# Fitting a nanobody to ribosomal protein bS16

A surface crowded with lysines and arginines poses an awkward problem: a binder has to accommodate long, charged side chains that are comfortable in water while reaching the nonpolar groups between them. This site on small ribosomal subunit protein bS16 from Enterococcus faecalis mixed such charges with aromatic rings, leucines and a few acids.

Target sequence: MAVKIRLKRMGSKKSPFYRIVVADSRSPRDGRFIETVGTYNPLKDPAEVVLKEDLVLDWLSKGAQPSDTVRNILSKEGVMKKHHEAKNVKK

Starting nanobody: EVQLVESGGGLVQPGGSLTLSCAASGFISDDDIMAWYRQAPGKKRELVAGIRGSDNTNYMDSVKGRFTISRDNAKNSVYLQMNSLRAEDTAVYYCAAVVYRDDNLYKYWGQGTLVTVSS

All structures and binding effects described here were predicted, and none were measured. Numbering runs sequentially along each chain, without an antibody scheme.

At the start, the binder's third variable loop, CDR3, placed L105 against target L7, Y18, Y40 and P42, while binder I33, Y37 and L47 gathered around target L43. At each step, a script made substitutions in the best design so far, called the reference.

## Step 1: R52E/N58F/N104T

Consider R52E/N58F/N104T. In CDR2, R52 grazed target M10 and F17 and N58 had no stable partner, while N104 in CDR3 hydrogen-bonded to target S67, D68 and T69. Predicted affinity fell below that of the start, which remained the reference.

E52 formed a salt bridge with target R9, and F58 met target K14, P16 and L43, but T104 only brushed T69. Losing the hydrogen bonds at 104 may have outweighed the gains.

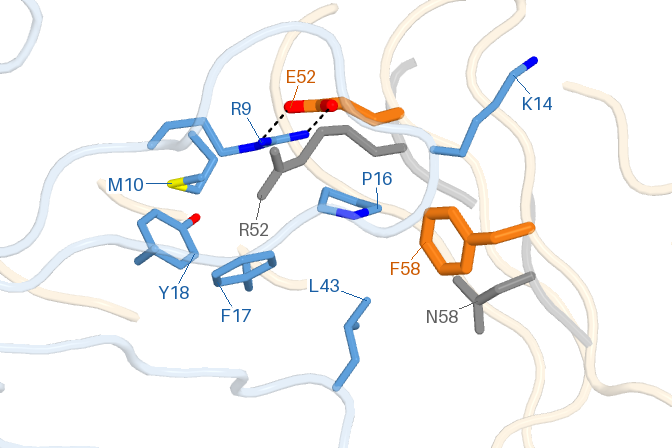
R52E/N58F near target R9, K14, P16 and L43, with old side chains gray, new ones orange and target residues blue. Here and below, any dashes link polar atoms that lie close in one sampled model; some don't hold up in repeat predictions, and the text doesn't count them.

## Step 2: R52Q/N58L

Given R52Q/N58L, at the same loosely engaged CDR2 positions, the model expected improved binding, and this became the reference.

Q52 and L58 both settled against target F17, as did binder N56. Covering that ring while removing a positive charge near a basic surface probably helped, though neither substitution was tested alone.

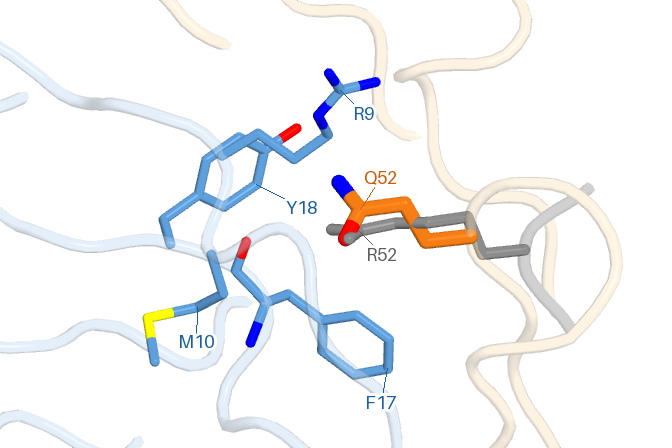
R52Q beside target R9, M10, F17 and Y18.

## Step 3: Y100R/N104D

In CDR3, Y100 hydrogen-bonded to the target's L7 backbone and lay against Y18 and R29, while N104 bonded to target D68 and T69. Following Y100R/N104D, the target was predicted to be bound about as well as by the reference, which stayed.

R100 kept the backbone bond and formed a salt bridge with target D30, and D104 added a bond to target S67. Each also approached a like charge, target R29 and D68 respectively, perhaps cancelling the benefit.

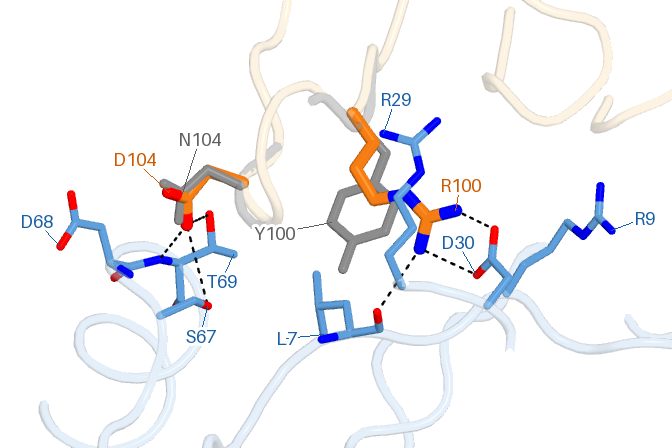
Y100R/N104D with target L7, R29, D30 and S67 through T69.

## Step 4: L58F/N104D

L58F/N104D replaced the leucine on target F17 and the asparagine bonded to target D68 and T69. Think of it as a predicted downgrade, and it was dropped.

F58 reached target F17 and K44. D104 kept a bond to T69 but lost its bonds to the backbone, and binder Y100 and D103 lost hydrogen bonds too, suggesting a less well seated CDR3.

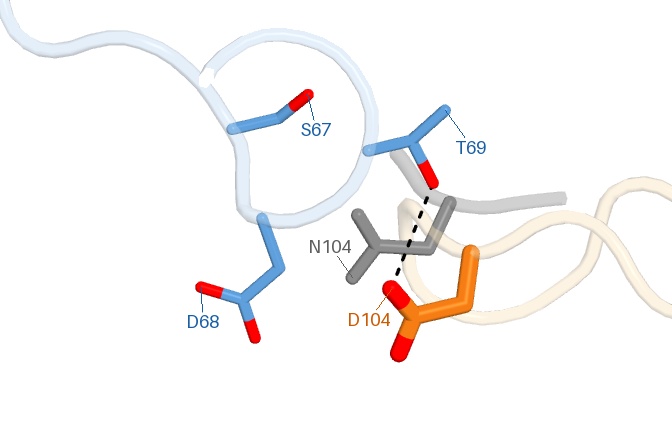
N104D beside target S67, D68 and T69.

## Step 5: Q52R/L58Q

Consider Q52R/L58Q, which changed CDR2 residues resting on target F17. Relative to the reference, computed affinity was lowered, so the pair was discarded.

R52 bonded to the target's M10 backbone and Q58 still touched F17, but binder D31 lost its salt bridge to target R9. Arginine may have been unwelcome near R9, and glutamine a poorer cover for the ring than leucine.

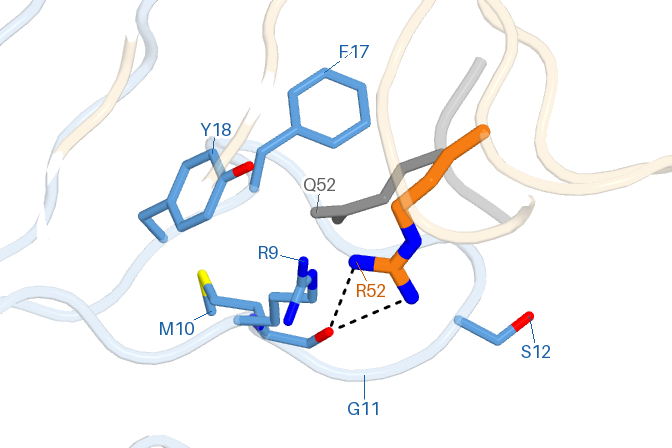
Q52R near target R9, M10 and F17.

## Step 6: D31F/Q52A

D31 in CDR1 paired with target R9, and Q52 lay on target F17. Given D31F/Q52A, the model expected binding that was probably diminished, and the reference held.

F31 scarcely reached R9. A52 still met F17, but binder N56 and L58 slipped off it. Either the missing salt bridge or the exposed ring could have been responsible.

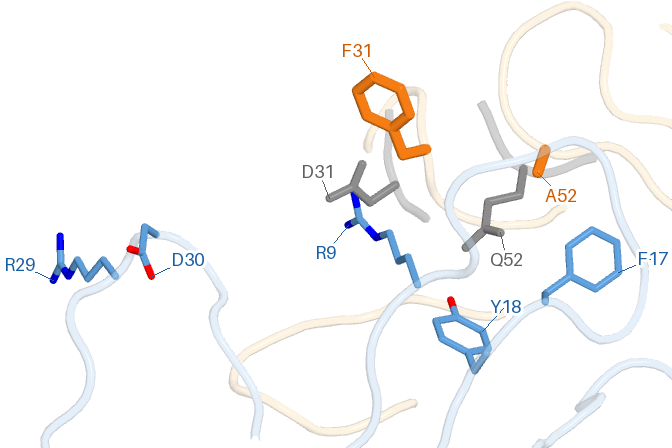
D31F/Q52A with target R9, F17 and R29.

## Step 7: Q52M/S54E

Q52 contacted target F17, whereas nearby S54 had no lasting contact. Following Q52M/S54E, modelled binding roughly matched the reference, and neither was kept.

M52 spread across target R9, F17 and Y18, while E54 found no partner. Binder N104 loosened its hold on target D68 and T69, possibly offsetting the broader packing.

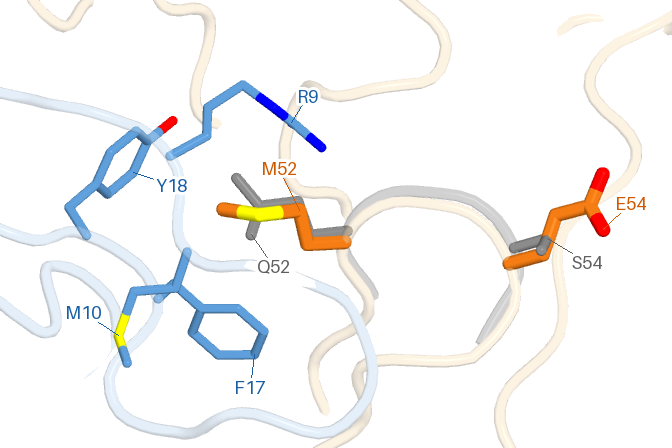
Q52M/S54E near target R9, F17 and Y18.

## Step 8: Y100R/D102G/N104D

Y100 touched target L7, Y18 and R29, D102 had no regular partner, and N104 bonded to target D68 and T69. Think of Y100R/D102G/N104D as a slight predicted upgrade, and all three were carried forward.

R100 again paired with target D30, D104 held D68 and T69, and the G102 backbone hydrogen-bonded to target R29. Only D102G distinguished this design from step 3, so it apparently tipped the balance, perhaps because glycine let the loop bend toward R29.

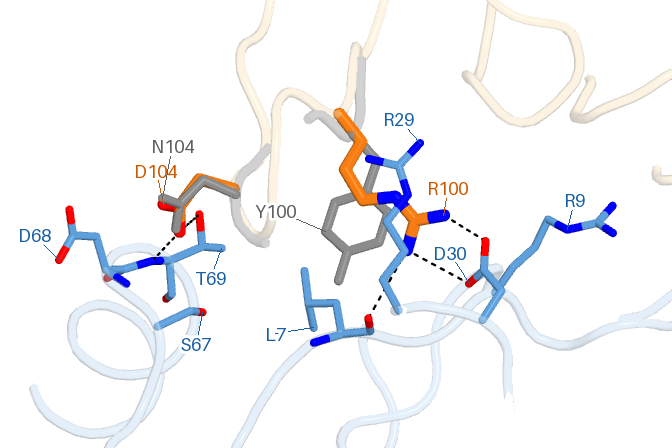
Y100R/N104D among target L7, R29, D30, D68 and T69.

## Step 9: S54E/R101T

Consider S54E/R101T, at CDR2 and CDR3 positions that made no consistent contact. Predicted affinity was neither clearly raised nor lowered, leaving the reference in place.

E54 remained unpaired and T101 only skimmed target R29. Making the binder more negative seemed to achieve little at positions so peripheral.

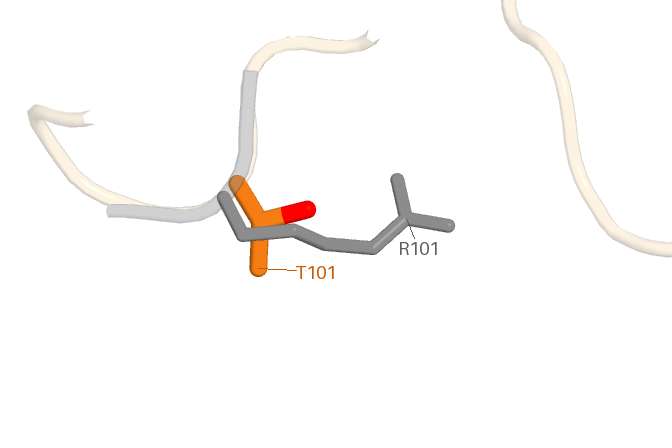
R101T, with no target residue near enough to draw.

## Step 10: T57I/R101T

Like R101, T57 in CDR2 stood clear of the target. Given T57I/R101T, the model expected essentially unaltered binding, and the pair was set aside.

I57 found nothing to rest on, and T101 again grazed target R29. A greasier side chain presumably offered little without a surface to bury it against.

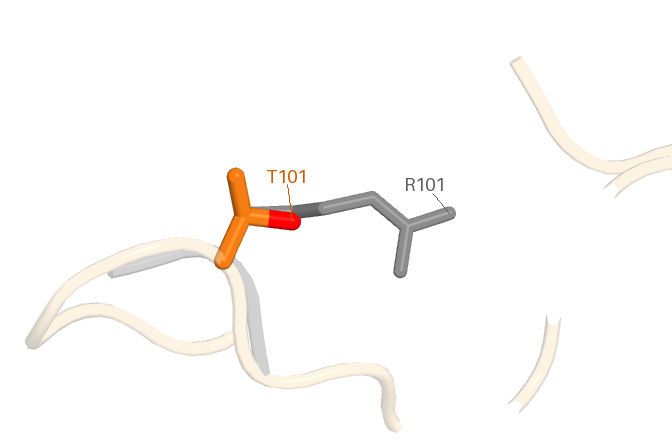
R101T, shown without target residues because none lay close enough.

## Step 11: V99R/R101T

Neither V99 nor R101 in CDR3 engaged the target steadily. Following V99R/R101T, the target was predicted to be bound slightly better, making this the new reference.

R99 had no stable partner and T101 hardly met target R29, so their own contacts did not explain the gain. The effect may have been indirect: the backbone of binder D30 now bonded to target R9, and binder Q52 to target Y18.

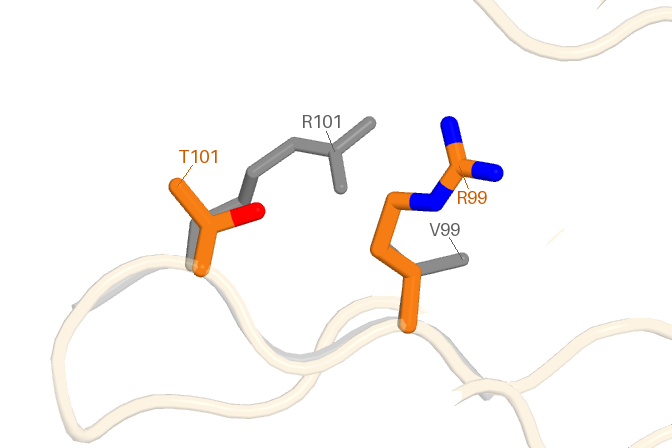
V99R/R101T, with no target residue within drawing range.

## Step 12: Q52I/N56E

Q52 now touched target R9, F17 and Y18, while N56 lay along target K13, K14 and F17 and bonded to the K14 backbone. Think of Q52I/N56E as a downgrade to modelled binding, and the reference stood.

I52 moved to target P16 and E56 to K13, where it bonded to the backbone without forming a salt bridge. Both left F17, a plausible cause of the loss.

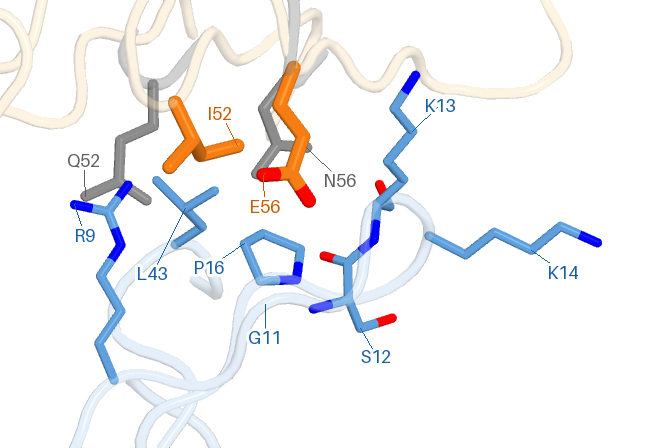
Q52I/N56E near target K13, K14 and P16, with the old binder overlaid on the new pose.

## Step 13: A35W/N56L

Consider A35W/N56L. A35 in CDR1 sat against target L43, and N56 against target K13, K14 and F17. Predicted affinity dropped far below the reference, and the pair was rejected.

The complex could not be placed reliably, so there were no new contacts to interpret. Tryptophan may have been too bulky beside L43, and leucine could not supply asparagine's side-chain hydrogen bond.

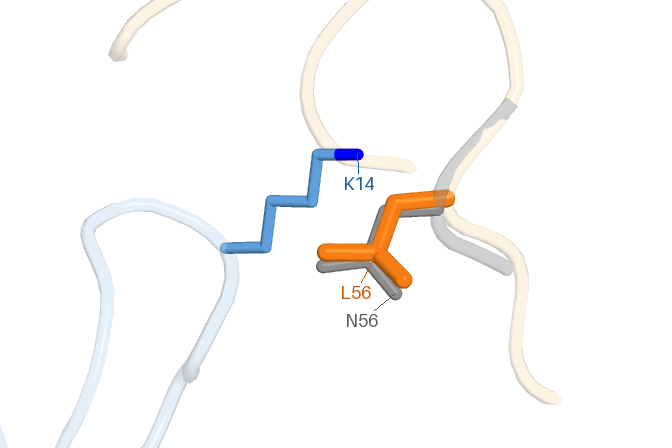
N56L beside target K14, with the old binder superimposed on the new pose.

## Step 14: D31R/G53Q

D31 formed salt bridges with target R9 and R29, and G53 in CDR2 lightly touched R9. Given D31R/G53Q, the model expected diminished binding, so neither was retained.

Q53 bonded to the backbone of target G11 and S12, but R31 merely leaned on R9, and binder Q52 lost R9 and Y18. Reversing a charge beside the target's arginines likely cost more than the new bonds returned.

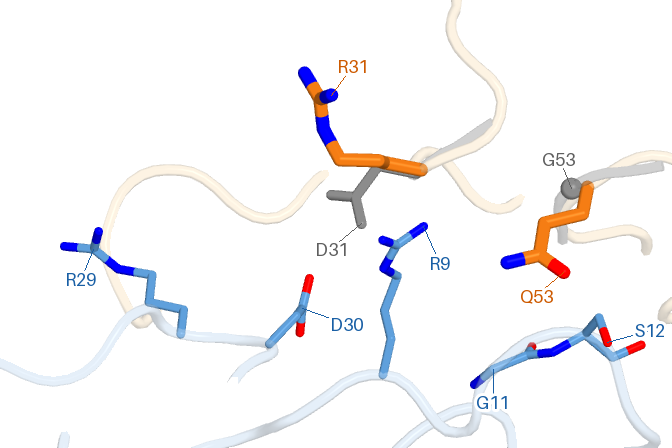
D31R/G53Q with target R9, G11, S12 and R29.

## Step 15: D31I/R100E

D31 paired with target R9 and R29, while R100 held target D30 and the L7 backbone. Following D31I/R100E, the target was predicted to be bound worse than by the reference, which was kept.

I31 lost touch with the target. E100 took over the salt bridges to R9 and R29 but gave up L7 and D30, suggesting that relocating the acid could not replace the earlier arrangement.

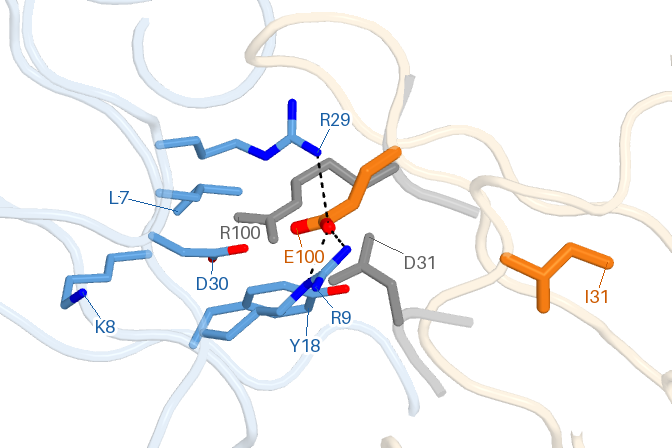
D31I/R100E among target L7, R9, R29 and D30.

## Step 16: I33V/V98M/R100N

I33 in CDR1 nestled among target F17, Y18, P42 and L43. In CDR3, V98 grazed P42 and L43, and R100 engaged target L7, Y18, R29 and D30. Think of I33V/V98M/R100N as a large predicted downgrade, and it was not adopted.

M98 pressed closer to P42 and L43, but V33 lost F17 and P42, and N100 made only faint contacts. Shortening well-connected side chains probably did the damage, though their shares could not be separated.

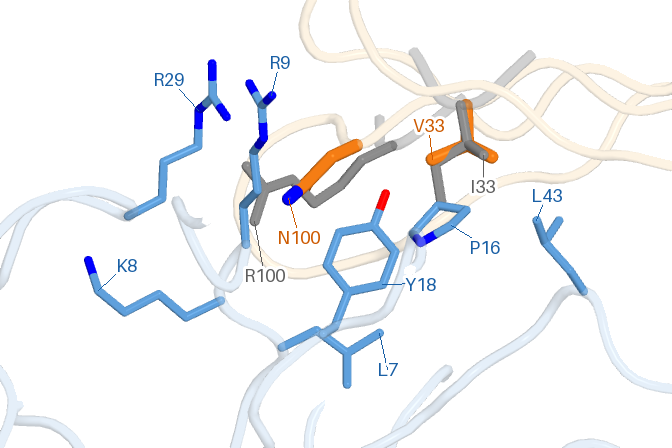
I33V/R100N near target L7, P16, Y18, R29 and L43.

## The final design: R52Q/N58L/V99R/Y100R/R101T/D102G/N104D

The best design combined steps 2, 8 and 11. It was predicted to bind far better than the start, with moderate confidence in the modelled interface.

Final sequence: EVQLVESGGGLVQPGGSLTLSCAASGFISDDDIMAWYRQAPGKKRELVAGIQGSDNTLYMDSVKGRFTISRDNAKNSVYLQMNSLRAEDTAVYYCAAVRRTGDDLYKYWGQGTLVTVSS

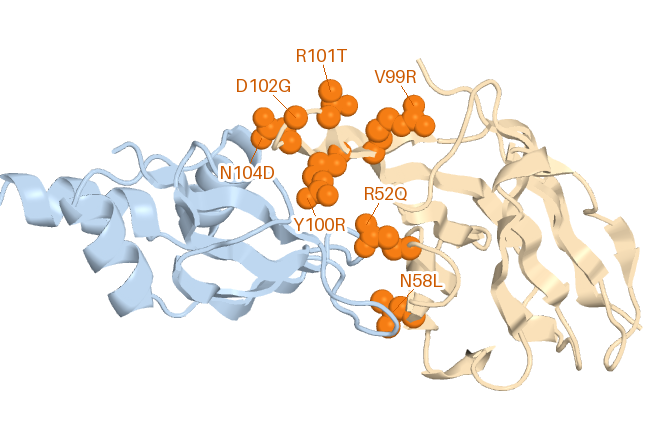
The whole final complex, with the target pale blue, the binder pale orange and side chains that differ from the start as orange spheres.

## What this target wants

The predictions favored nonpolar cover for target F17, Y18, P42 and L43, supplied by binder I33, A35, L47, L58 and L105, although L47 and L105 were never varied. Beside F17, they favored neutral, flexible glutamine or methionine at binder position 52, with asparagine retained at 56.

Charge appeared most useful where it had a partner: binder D31 facing target R9 and R29, and binder R100 reaching target D30. Position 100 suited a long side chain, arginine or tyrosine, able to bond to the target's L7 backbone. Glycine was favored at 102, and asparagine or aspartate at 104 could hold the backbone of target D68 and T69.

Because substitutions came in groups, the warnings are tentative. The predictions argued against removing the acid at 31, restoring arginine at 52, shortening 33 or 100, placing threonine at 104, or combining bulk at 35 with a nonpolar 56. An unpaired acid at 54 brought no evident gain, even against this basic surface.